The target is a DNA-binding response regulator of the NarL/FixJ family from Pseudomonadota: MAIAVYVIGRHTLVRESIEMVLAHESDFDVHRGAGTGTEALRQIPEACPDVVLCDLTLPDARAVDVIPLLIGNDGTPRVVVLSEMDDGPWPARVMRAGASGCISLSSEVCELIKAVRKAAAGRPYLASAIARNLAFSPGTESVDPFDMLSPRELAVAALLVQGVRQKEVARRLGVNAKTVGTYKARLQKKLGVAHTVALLHLAKRYDRLGKLDMAGLLTR

The starting design is a 64-residue minibinder: MSIEEKFRDRFGTDNKQAMDFFAGLYDDLMDNSEDLGDTEEEILRRAYKATAYDFGLKDLHPDN

In silico complex, binder last:
């Protein structure tokens, strides 16, 4: 009995490559997928796939918002979420939304195929790199660590992430340089980062590099 | 005990999403236990902790 698969992927080349790889399996029936959540929500009720493979972020939606709209009363289709990230809060977030599995672009093809088969069988699947990060990562994976900062600490962190030098941070916040140093030390301790490069990396991970850049692009 | 029975014993709930998260995590960690050098007890402890935290579940056996 064939497993009907539908792919929602924002990058056409990546989506079509995934479809081609999956179609090599003799027991998979791979539909032509979509590049947006809106088109997928229109097509999937008639396509009736067993498994939907969905990008974490789509041009018009997030997977966490699309998943509840895809899943019917009988719990189908099963949804596997694909991301370029192996870590961060996203795996728990999509599982809470009803996903059956999580894979990443760093996963081997065999993990992609296994994820689709496990989802079709009603079994969960977390790719090995994701499972390891969830099990061995310190701290609060699903909680945005920047939410633990005081307003002053957050303001300092935001300016440092934008590349503003510490002296100019002091000027903009109307405090002396020693006070900025105190807030920097506190936020670094709370976030578990020692240097500005690590702070930038963490800010990217939690979508804090520029709160308006994604919203401005998506609302246009 | 099955993985589902372990989940119910530990958290006292039938939250399917949390159970699937826990099962997926446990299954992968057990499949790779030799490479990681972890015992099943350590794998369970890590999976319980991650699941409890990410799903806001009360751990009924926090010291075990």
């Amino acid at each position: 009995m064939a497993i009907a698969v539908y792919v929602i992927g924002r990058h056409t080349l990546v989506r079509e490559s995934i479809e081609m790889v999956l179609a090599h399996e003799s027991d998979f029936d791979v539909h032509r997928g979509a590049g947006t959540g809106t088109e997928a929500l229109r097509q999937i009720p008639e396509a009736c796939p067993d498994v939907v493979l969905c990008d974490l972020t789509l041009p018009d939606a997030r997977a966490v918002d699309v998943i509840p709209l895809l899943i019917g009363n009988d719990g189908t289709p099963r949804v596997v979420v694909l991301s370029e990230m192996d870590d961060g809060p996203w795996p728990a977030r999509v599982m809470r939304a009803g996903a059956s599995g999580c894979i990443s672009l760093s996963s081997e093809v065999c993990e992609l195929i296994k994820a689709v088969r496990k989802a079709a069988a009603g079994r969960p699947y977390l790719a090995s790199a994701i499972a390891r990060n969830l099990a061995f990562s310190p701290g609060t994976e699903s909680v945005d660590p920047f939410d633990m900062l005081s307003p002053r600490e957050l303001a300092v962190a935001a300016l440092l992430v934008q590349g503003v030098r510490q002296k100019e941070v002091a000027r903009r916040l109307g405090v002396n340089a020693k006070t900025v140093g105190t807030y920097k030390a506190r936020l670094q301790k709370k976030l578990g980062v020692a240097h500005t490069v690590a702070l930038l990396h963490l800010a990217k991970r939690y979508d804090r590099l520029g709160k308006l850049d994604m919203a401005g692009l998506l609302t246009r | 005990m099955s993985i589902e029975e372990k989940f119910r014993d530990r958290f006292g709930t039938d939250n399917k999403q949390a159970m699937d998260f826990f099962a997926g995590l446990y299954d992968d960690l057990m499949d790779n236990s030799e490479d990681l050098g972890d015992t099943e007890e350590e794998i369970l402890r890590r999976a319980y902790k991650a699941t409890a935290y990410d799903f806001g579940l009360k751990d009924l056996h926090p010291d075990n």

The site on the target takes in a helix carrying Ala92, Met95 and Arg96, a loop from Arg123 to Ala127, and a helical stretch from Ser128 to Phe136 with the loop beyond it. The binder meets this surface with its second and third helices. Every structure and binding outcome here comes from computation, and none from experiment. Each candidate carries one mutation and is compared with the parent, the best design so far.

Is leucine in place of the binder's Asp28 an upgrade?

Prediction: no, a downgrade. Asp28, on helix 2, hydrogen-bonds to target Ser128 and rests against Ala131, although it also lies near the like charge of Glu111. Leucine removes the charge but cannot form the hydrogen bond, and the candidate has no reliable placement on the target. Losing that bond may be costly in this parent.

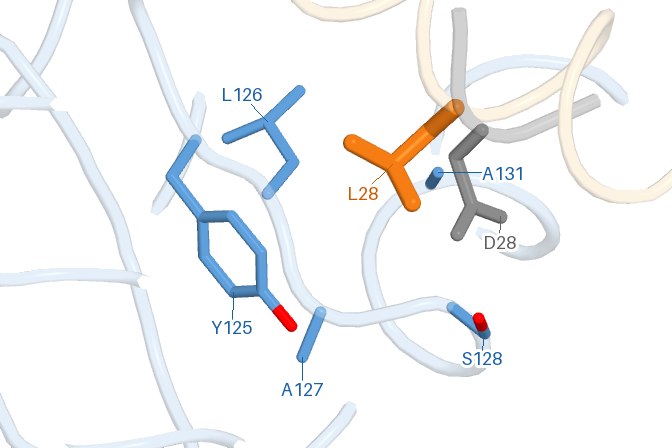
Leucine (orange) in place of Asp28 (gray), with target residues including Ser128 and Ala131 in blue. Here and below, any dashes link polar atoms that lie close in one sampled model; the text follows the consensus of the predictions, so the two can differ.

Does the candidate with leucine in place of Asn32 bind more tightly than the parent?

Prediction: no, binding is weaker. Asn32, one turn further along helix 2, only grazes target Ser128. With leucine there, the arrangement of the complex becomes uncertain. A polar side chain may suit this spot better, but so light a contact does not explain the loss.

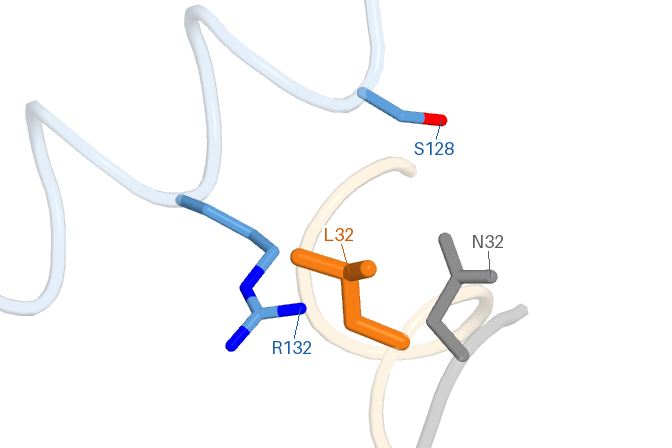
Leucine in place of Asn32, overlaid on the parent's pose near target Ser128 and Arg132.

Suppose tryptophan goes in place of Gly24. What happens to binding?

Prediction: binding decreases. Gly24, on helix 2, sits just within reach of target Pro124 and Leu126. The mutation puts the largest side chain where there was none, and no dependable bound structure emerges. The helix probably passes too close to the target loop to make room.

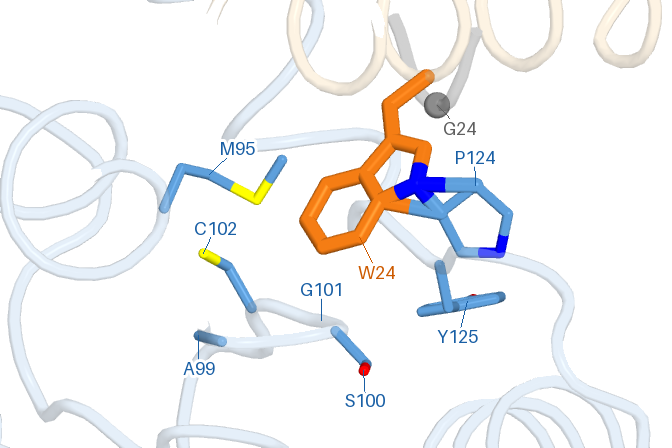
Tryptophan in place of Gly24, with target Met95, Pro124 and Tyr125 among the residues drawn.

Does serine in place of Phe21 weaken the interaction?

Prediction: yes, it weakens it. The ring of Phe21 extends from helix 2 into a hydrophobic patch formed by target Ala92, Met95 and Leu134. Small, polar serine is unlikely to cover that surface, which may be why the candidate cannot be placed with confidence.

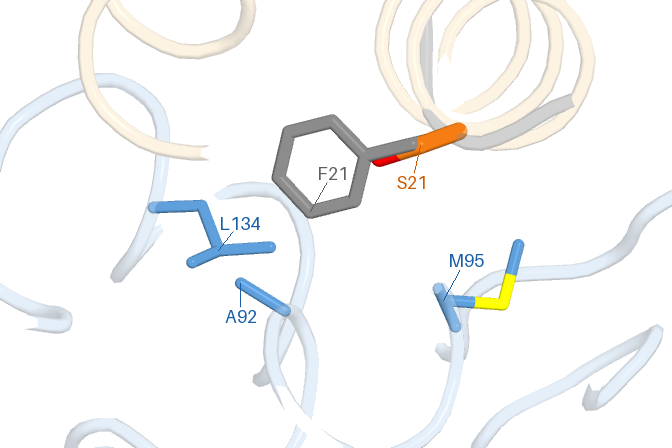
Serine in place of Phe21, superimposed on the parent's pose beside target Ala92, Met95 and Leu134.

Is the candidate with valine in place of Glu4 a stronger binder?

Prediction: no, it binds about as well. Position 4 is on helix 1, and neither glutamate nor valine keeps up a contact with the target from there. The lost charge appears to matter little, and the parent stays as it is.

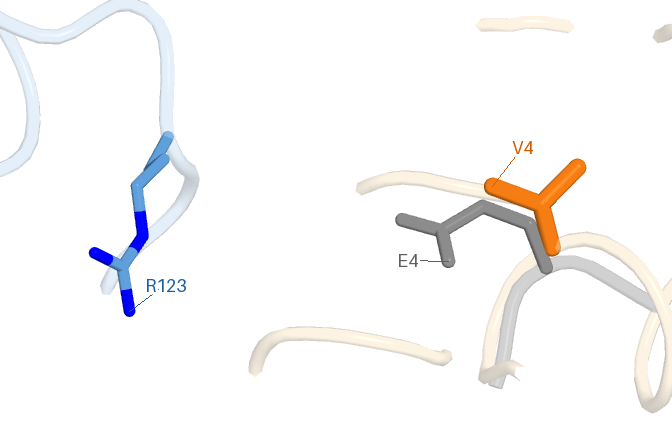
Valine in place of Glu4, shown with target Arg123.

Is lysine in place of Gly24 an upgrade?

Prediction: no, a downgrade. Glycine's faint contact with target Pro124 and Leu126 gives way to a poorly defined complex. Lysine is slimmer and more flexible than tryptophan, yet it also loses, which suggests a shortage of space. Its positive charge could be a further burden so near nonpolar residues.

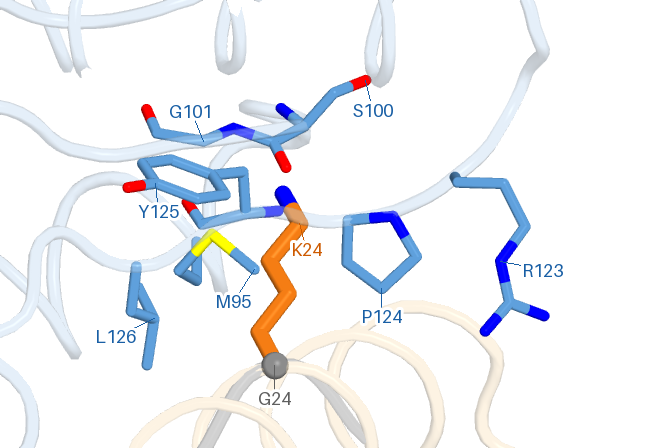
Lysine in place of Gly24, laid onto the parent's pose by target Met95 and Arg123 to Leu126.

Does tyrosine in place of Glu4 make the binder hold the target more tightly?

Prediction: no, binding is essentially unchanged. Tyrosine brushes target Pro124, whereas glutamate has no lasting partner. A ring can stack well on proline, but this glancing touch seems to add little, so Glu4 stays.

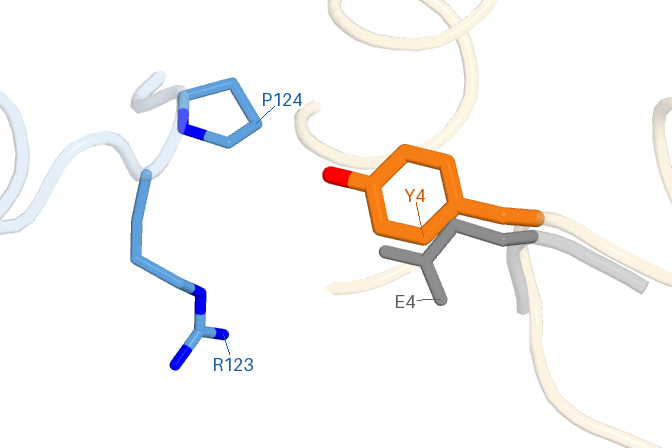
Tyrosine in place of Glu4, with target Arg123 and Pro124.

What happens to binding with arginine in place of Tyr53?

Prediction: binding increases greatly. Tyr53, on helix 3, makes only marginal contact with target Thr140. Arginine hydrogen-bonds to the target backbone at Leu134 and Ser137 and lies against Gly139. Where a helix ends and a loop begins, backbone carbonyls are often left available, and arginine's long reach and hydrogen-donating tip suit them well. This likely accounts for the gain, and the Arg53 candidate becomes the parent.

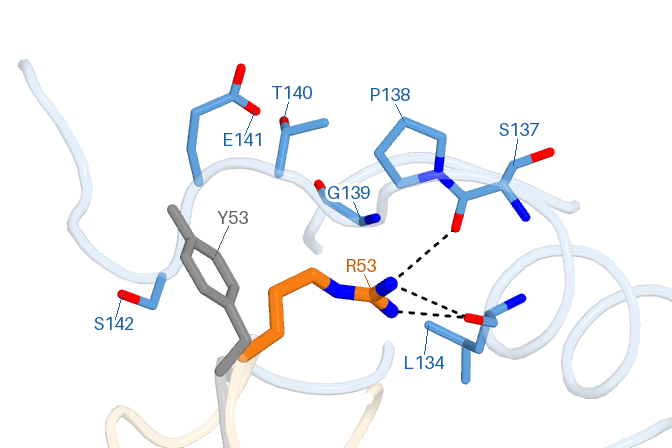
Arginine in place of Tyr53, with target Leu134 and the loop from Ser137 to Ser142.

Does leucine in place of Asp54 weaken the interaction?

Prediction: yes, it weakens it severely. Asp54, next to Arg53 on helix 3, sits against target Ala92 and makes a backbone hydrogen bond to Arg96. The leucine candidate settles into no trustworthy binding position. A backbone bond needs no particular side chain, so the old contacts do not explain a drop this large.

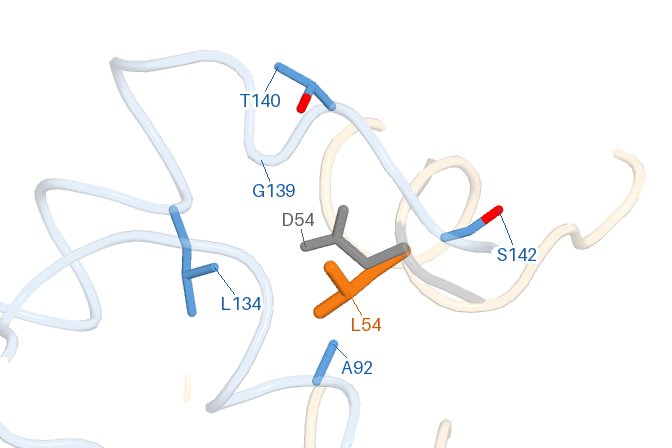
Leucine in place of Asp54, overlaid on the parent's pose with target Ala92, Leu134 and Thr140.

Does alanine in place of Leu25 give a stronger binder?

Prediction: no, a far weaker one. Leu25, in the middle of helix 2, makes a nonpolar contact with target Ala131. Once it is trimmed to a methyl group, the way the binder docks is in doubt. Alanine plausibly leaves a gap between the binder and target helices.

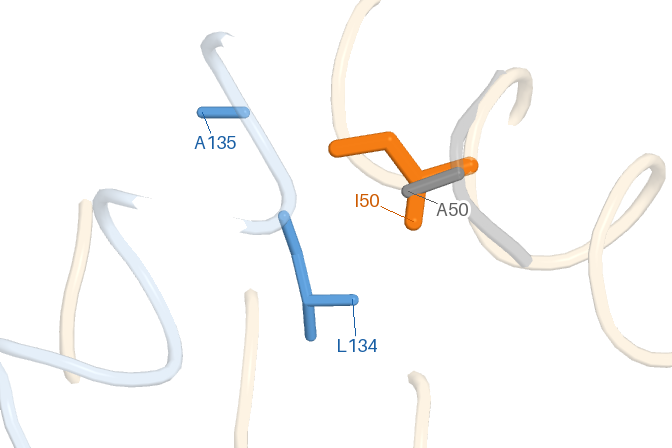
Alanine in place of Leu25.

Is isoleucine in place of Ala50 a route to a stronger binder, on that same parent?

Prediction: no, binding is far weaker. Ala50, on helix 3, lightly touches target Leu134, and with isoleucine there is no convincing bound arrangement. A light touch need not mean spare room: the branched side chain may crowd the target or the binder's own helices. In order of testing, this candidate comes just before the one with alanine at 25, and neither is carried forward.

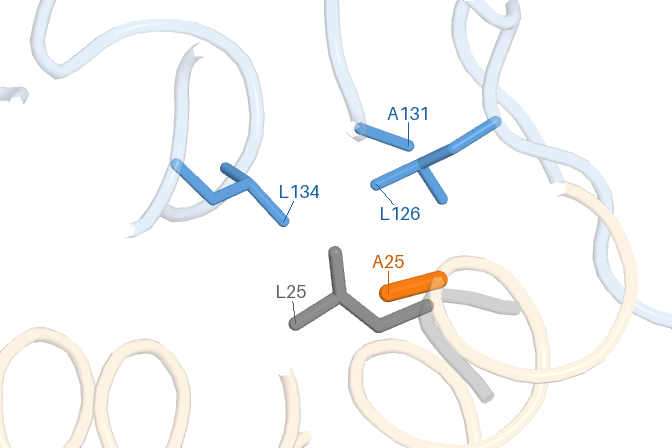
Alanine in place of Leu25, with target Leu126, Ala131 and Leu134.

Does the candidate with tryptophan in place of Asp54 bind more tightly than the parent?

Prediction: no, binding is essentially unchanged. Tryptophan keeps the contact with target Ala92 and the backbone bond to Arg96. It also spreads over Pro89, Leu134 and Glu141 and hydrogen-bonds to the Leu134 backbone, while the binder's Arg46 loses touch with target Ala135. The wider footprint brings no net benefit, so Asp54 stays. Since tryptophan is tolerated, neither bulk nor lost charge alone explains the leucine result here.

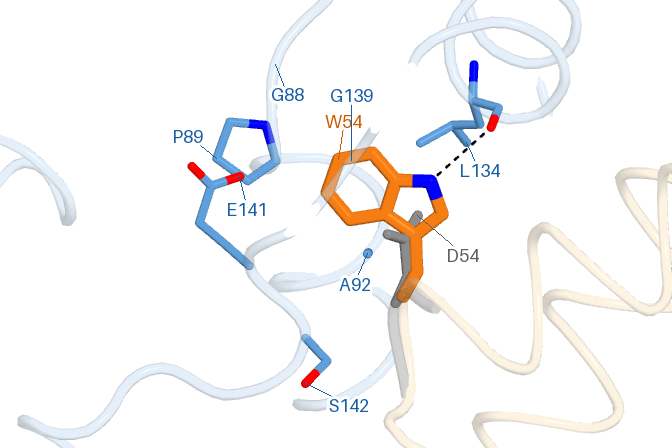
Tryptophan in place of Asp54, with target Pro89, Ala92, Leu134 and Glu141.

If isoleucine goes in place of Leu25, what happens to binding?

Prediction: binding increases. Isoleucine is the same size as leucine but branches closer to the backbone, and its contact shifts from target Ala131 to Leu134. Elsewhere, target Arg132 gains a salt bridge with the binder's Asp28, along with a hydrogen bond and packing from Asn32, while the binder's Arg46 loses target Ala135. The gain may come from a better nonpolar fit, the new polar contacts, or both. Ile25 joins Arg53 in the parent.

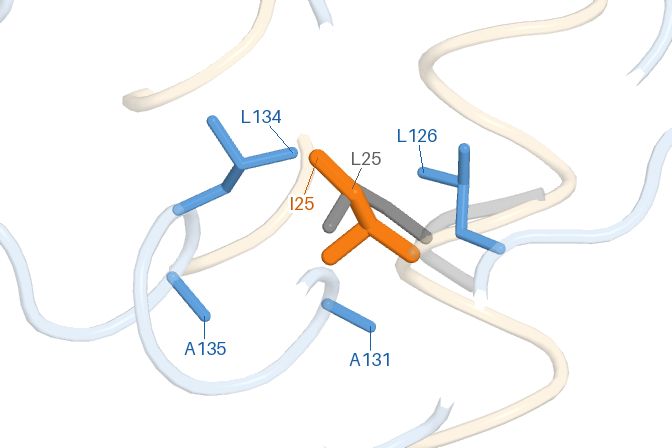
Isoleucine in place of Leu25, with target Leu126, Ala131, Leu134 and Ala135.

Does asparagine in place of Asp28 weaken the interaction?

Prediction: no, the interaction tightens. Asparagine preserves the hydrogen bond to target Ser128 and the packing against Ser128 and Ala131. It gives up the salt bridge with Arg132 but adds a hydrogen bond to the Leu126 backbone. Its amide can donate a hydrogen where aspartate's carboxylate only accepts, a likely advantage beside this loop. Meanwhile the binder's Arg46 regains target Ala135, its Leu29 loses that same residue, and its Asn32 lets go of target Arg132. Asn28 is carried forward.

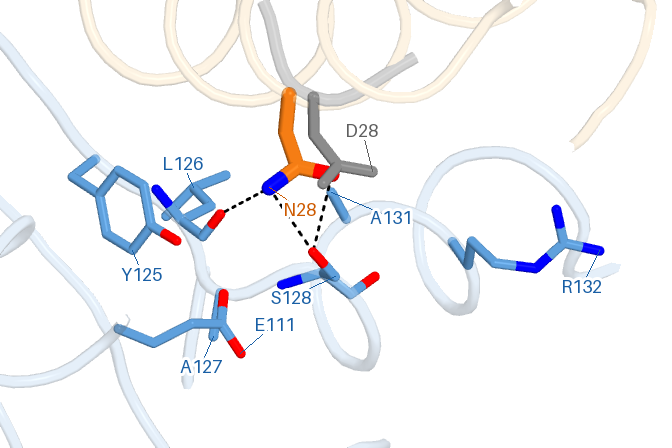
Asparagine in place of Asp28, with target Glu111, Leu126, Ser128 and Arg132.

Is the candidate with tyrosine in place of Ile25 a stronger binder?

Prediction: no, it is a much weaker binder. Tyrosine touches target Ala131 as well as Leu134, but helix 3 of the binder loses ground. Its Arg46 comes away from target Ala135 and Phe136, and its Arg53 loses the hydrogen bond to the Leu134 backbone. The large ring may act as a wedge that holds this helix off the target.

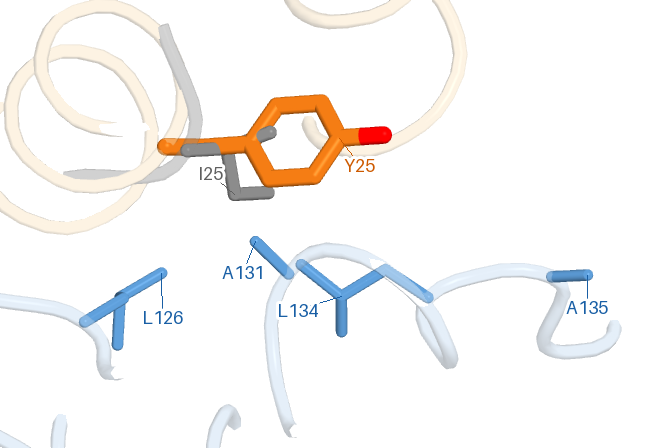
Tyrosine in place of Ile25, with target Leu126, Ala131, Leu134 and Ala135.

Is isoleucine in place of Phe21 an upgrade?

Prediction: no, a large downgrade. Isoleucine meets the same target residues as phenylalanine, namely Ala92, Met95 and Leu134, so the partners alone do not explain the result. Taken with the serine candidate, it suggests that this patch favors a broad, flat ring and that being hydrophobic is not enough.

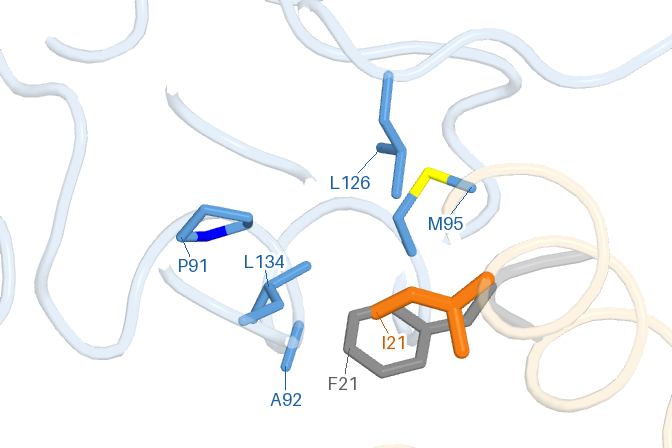
Isoleucine in place of Phe21, with target Ala92, Met95, Leu126 and Leu134.

Does alanine in place of Asp54 make for tighter binding than the parent's?

Prediction: no, binding is about the same. Alanine retains the backbone hydrogen bond to target Arg96 but no longer rests on Ala92. The binder's Leu29 picks up target Arg132, while its Arg53 loses the bond to the Ser137 backbone. These shifts may offset each other. The aspartate side chain looks dispensable, but with nothing gained it stays.

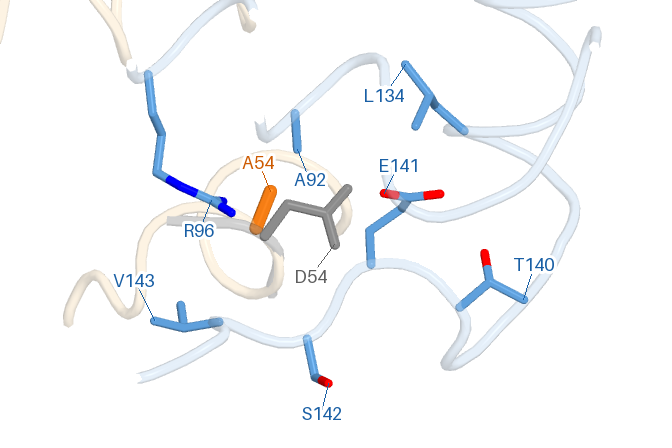
Alanine in place of Asp54, with target Ala92, Arg96 and Leu134.

What happens to binding with isoleucine in place of Asn28?

Prediction: binding stays put. Isoleucine forfeits the hydrogen bonds to target Leu126 and Ser128 and the contact with Ala131, and lies against Tyr125 and Ser128. Target Arg132 gains packing from the binder's Leu29 and a salt bridge with its Asp38, which may make up the difference. Hydrogen bonding at 28 is therefore not essential, and leucine's earlier loss could reflect its shape or its different parent. Asn28 is kept.

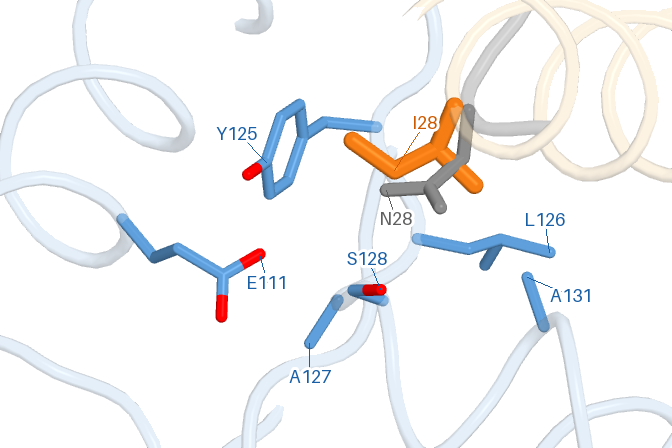
Isoleucine in place of Asn28, with target Tyr125, Leu126, Ser128 and Ala131.

The best design overall carries Ile25, Asn28 and Arg53, and is predicted to bind far better than the start, with a confidently modelled interface: MSIEEKFRDRFGTDNKQAMDFFAGIYDNLMDNSEDLGDTEEEILRRAYKATARDFGLKDLHPDN

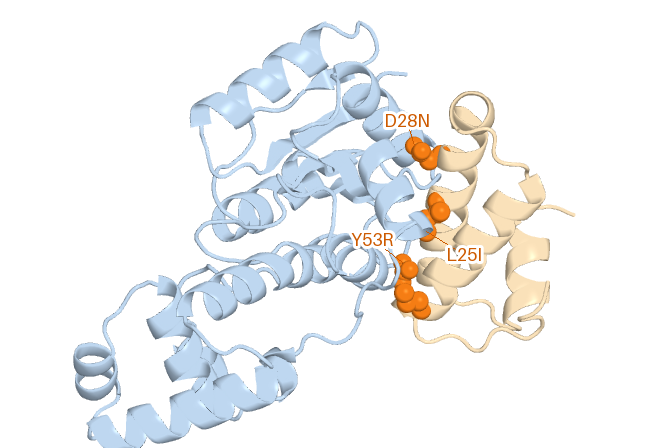
The whole final complex, with the target in pale blue, the binder in pale orange and the side chains that differ from the start as orange spheres.

Against this target, the predictions favor a closely fitted hydrophobic center on binder helix 2. That means phenylalanine at 21 for target Ala92, Met95 and Leu134, and a medium aliphatic side chain at 25, with isoleucine the best of those tried. Around the center they favor side chains that hydrogen-bond to the target's backbone: above all arginine at 53, for Leu134 and Ser137, and also asparagine at 28, for Leu126, although isoleucine does about as well there. The binder's Gln17, Asp20, Asp27, Arg46 and Phe55 also line the modelled interface, with Asp27 forming a salt bridge to target Arg123, but no candidate tests them.

The predictions also favor keeping binder positions 24 and 50 small and retaining Asn32, which hydrogen-bonds to target Ser128 in the final design. They go against giving up the ring at 21, putting alanine or tyrosine at 25, and putting leucine at 28, 32 or 54. Position 54 otherwise accepts both alanine and tryptophan, and neither mutation at position 4 makes an appreciable difference to predicted binding.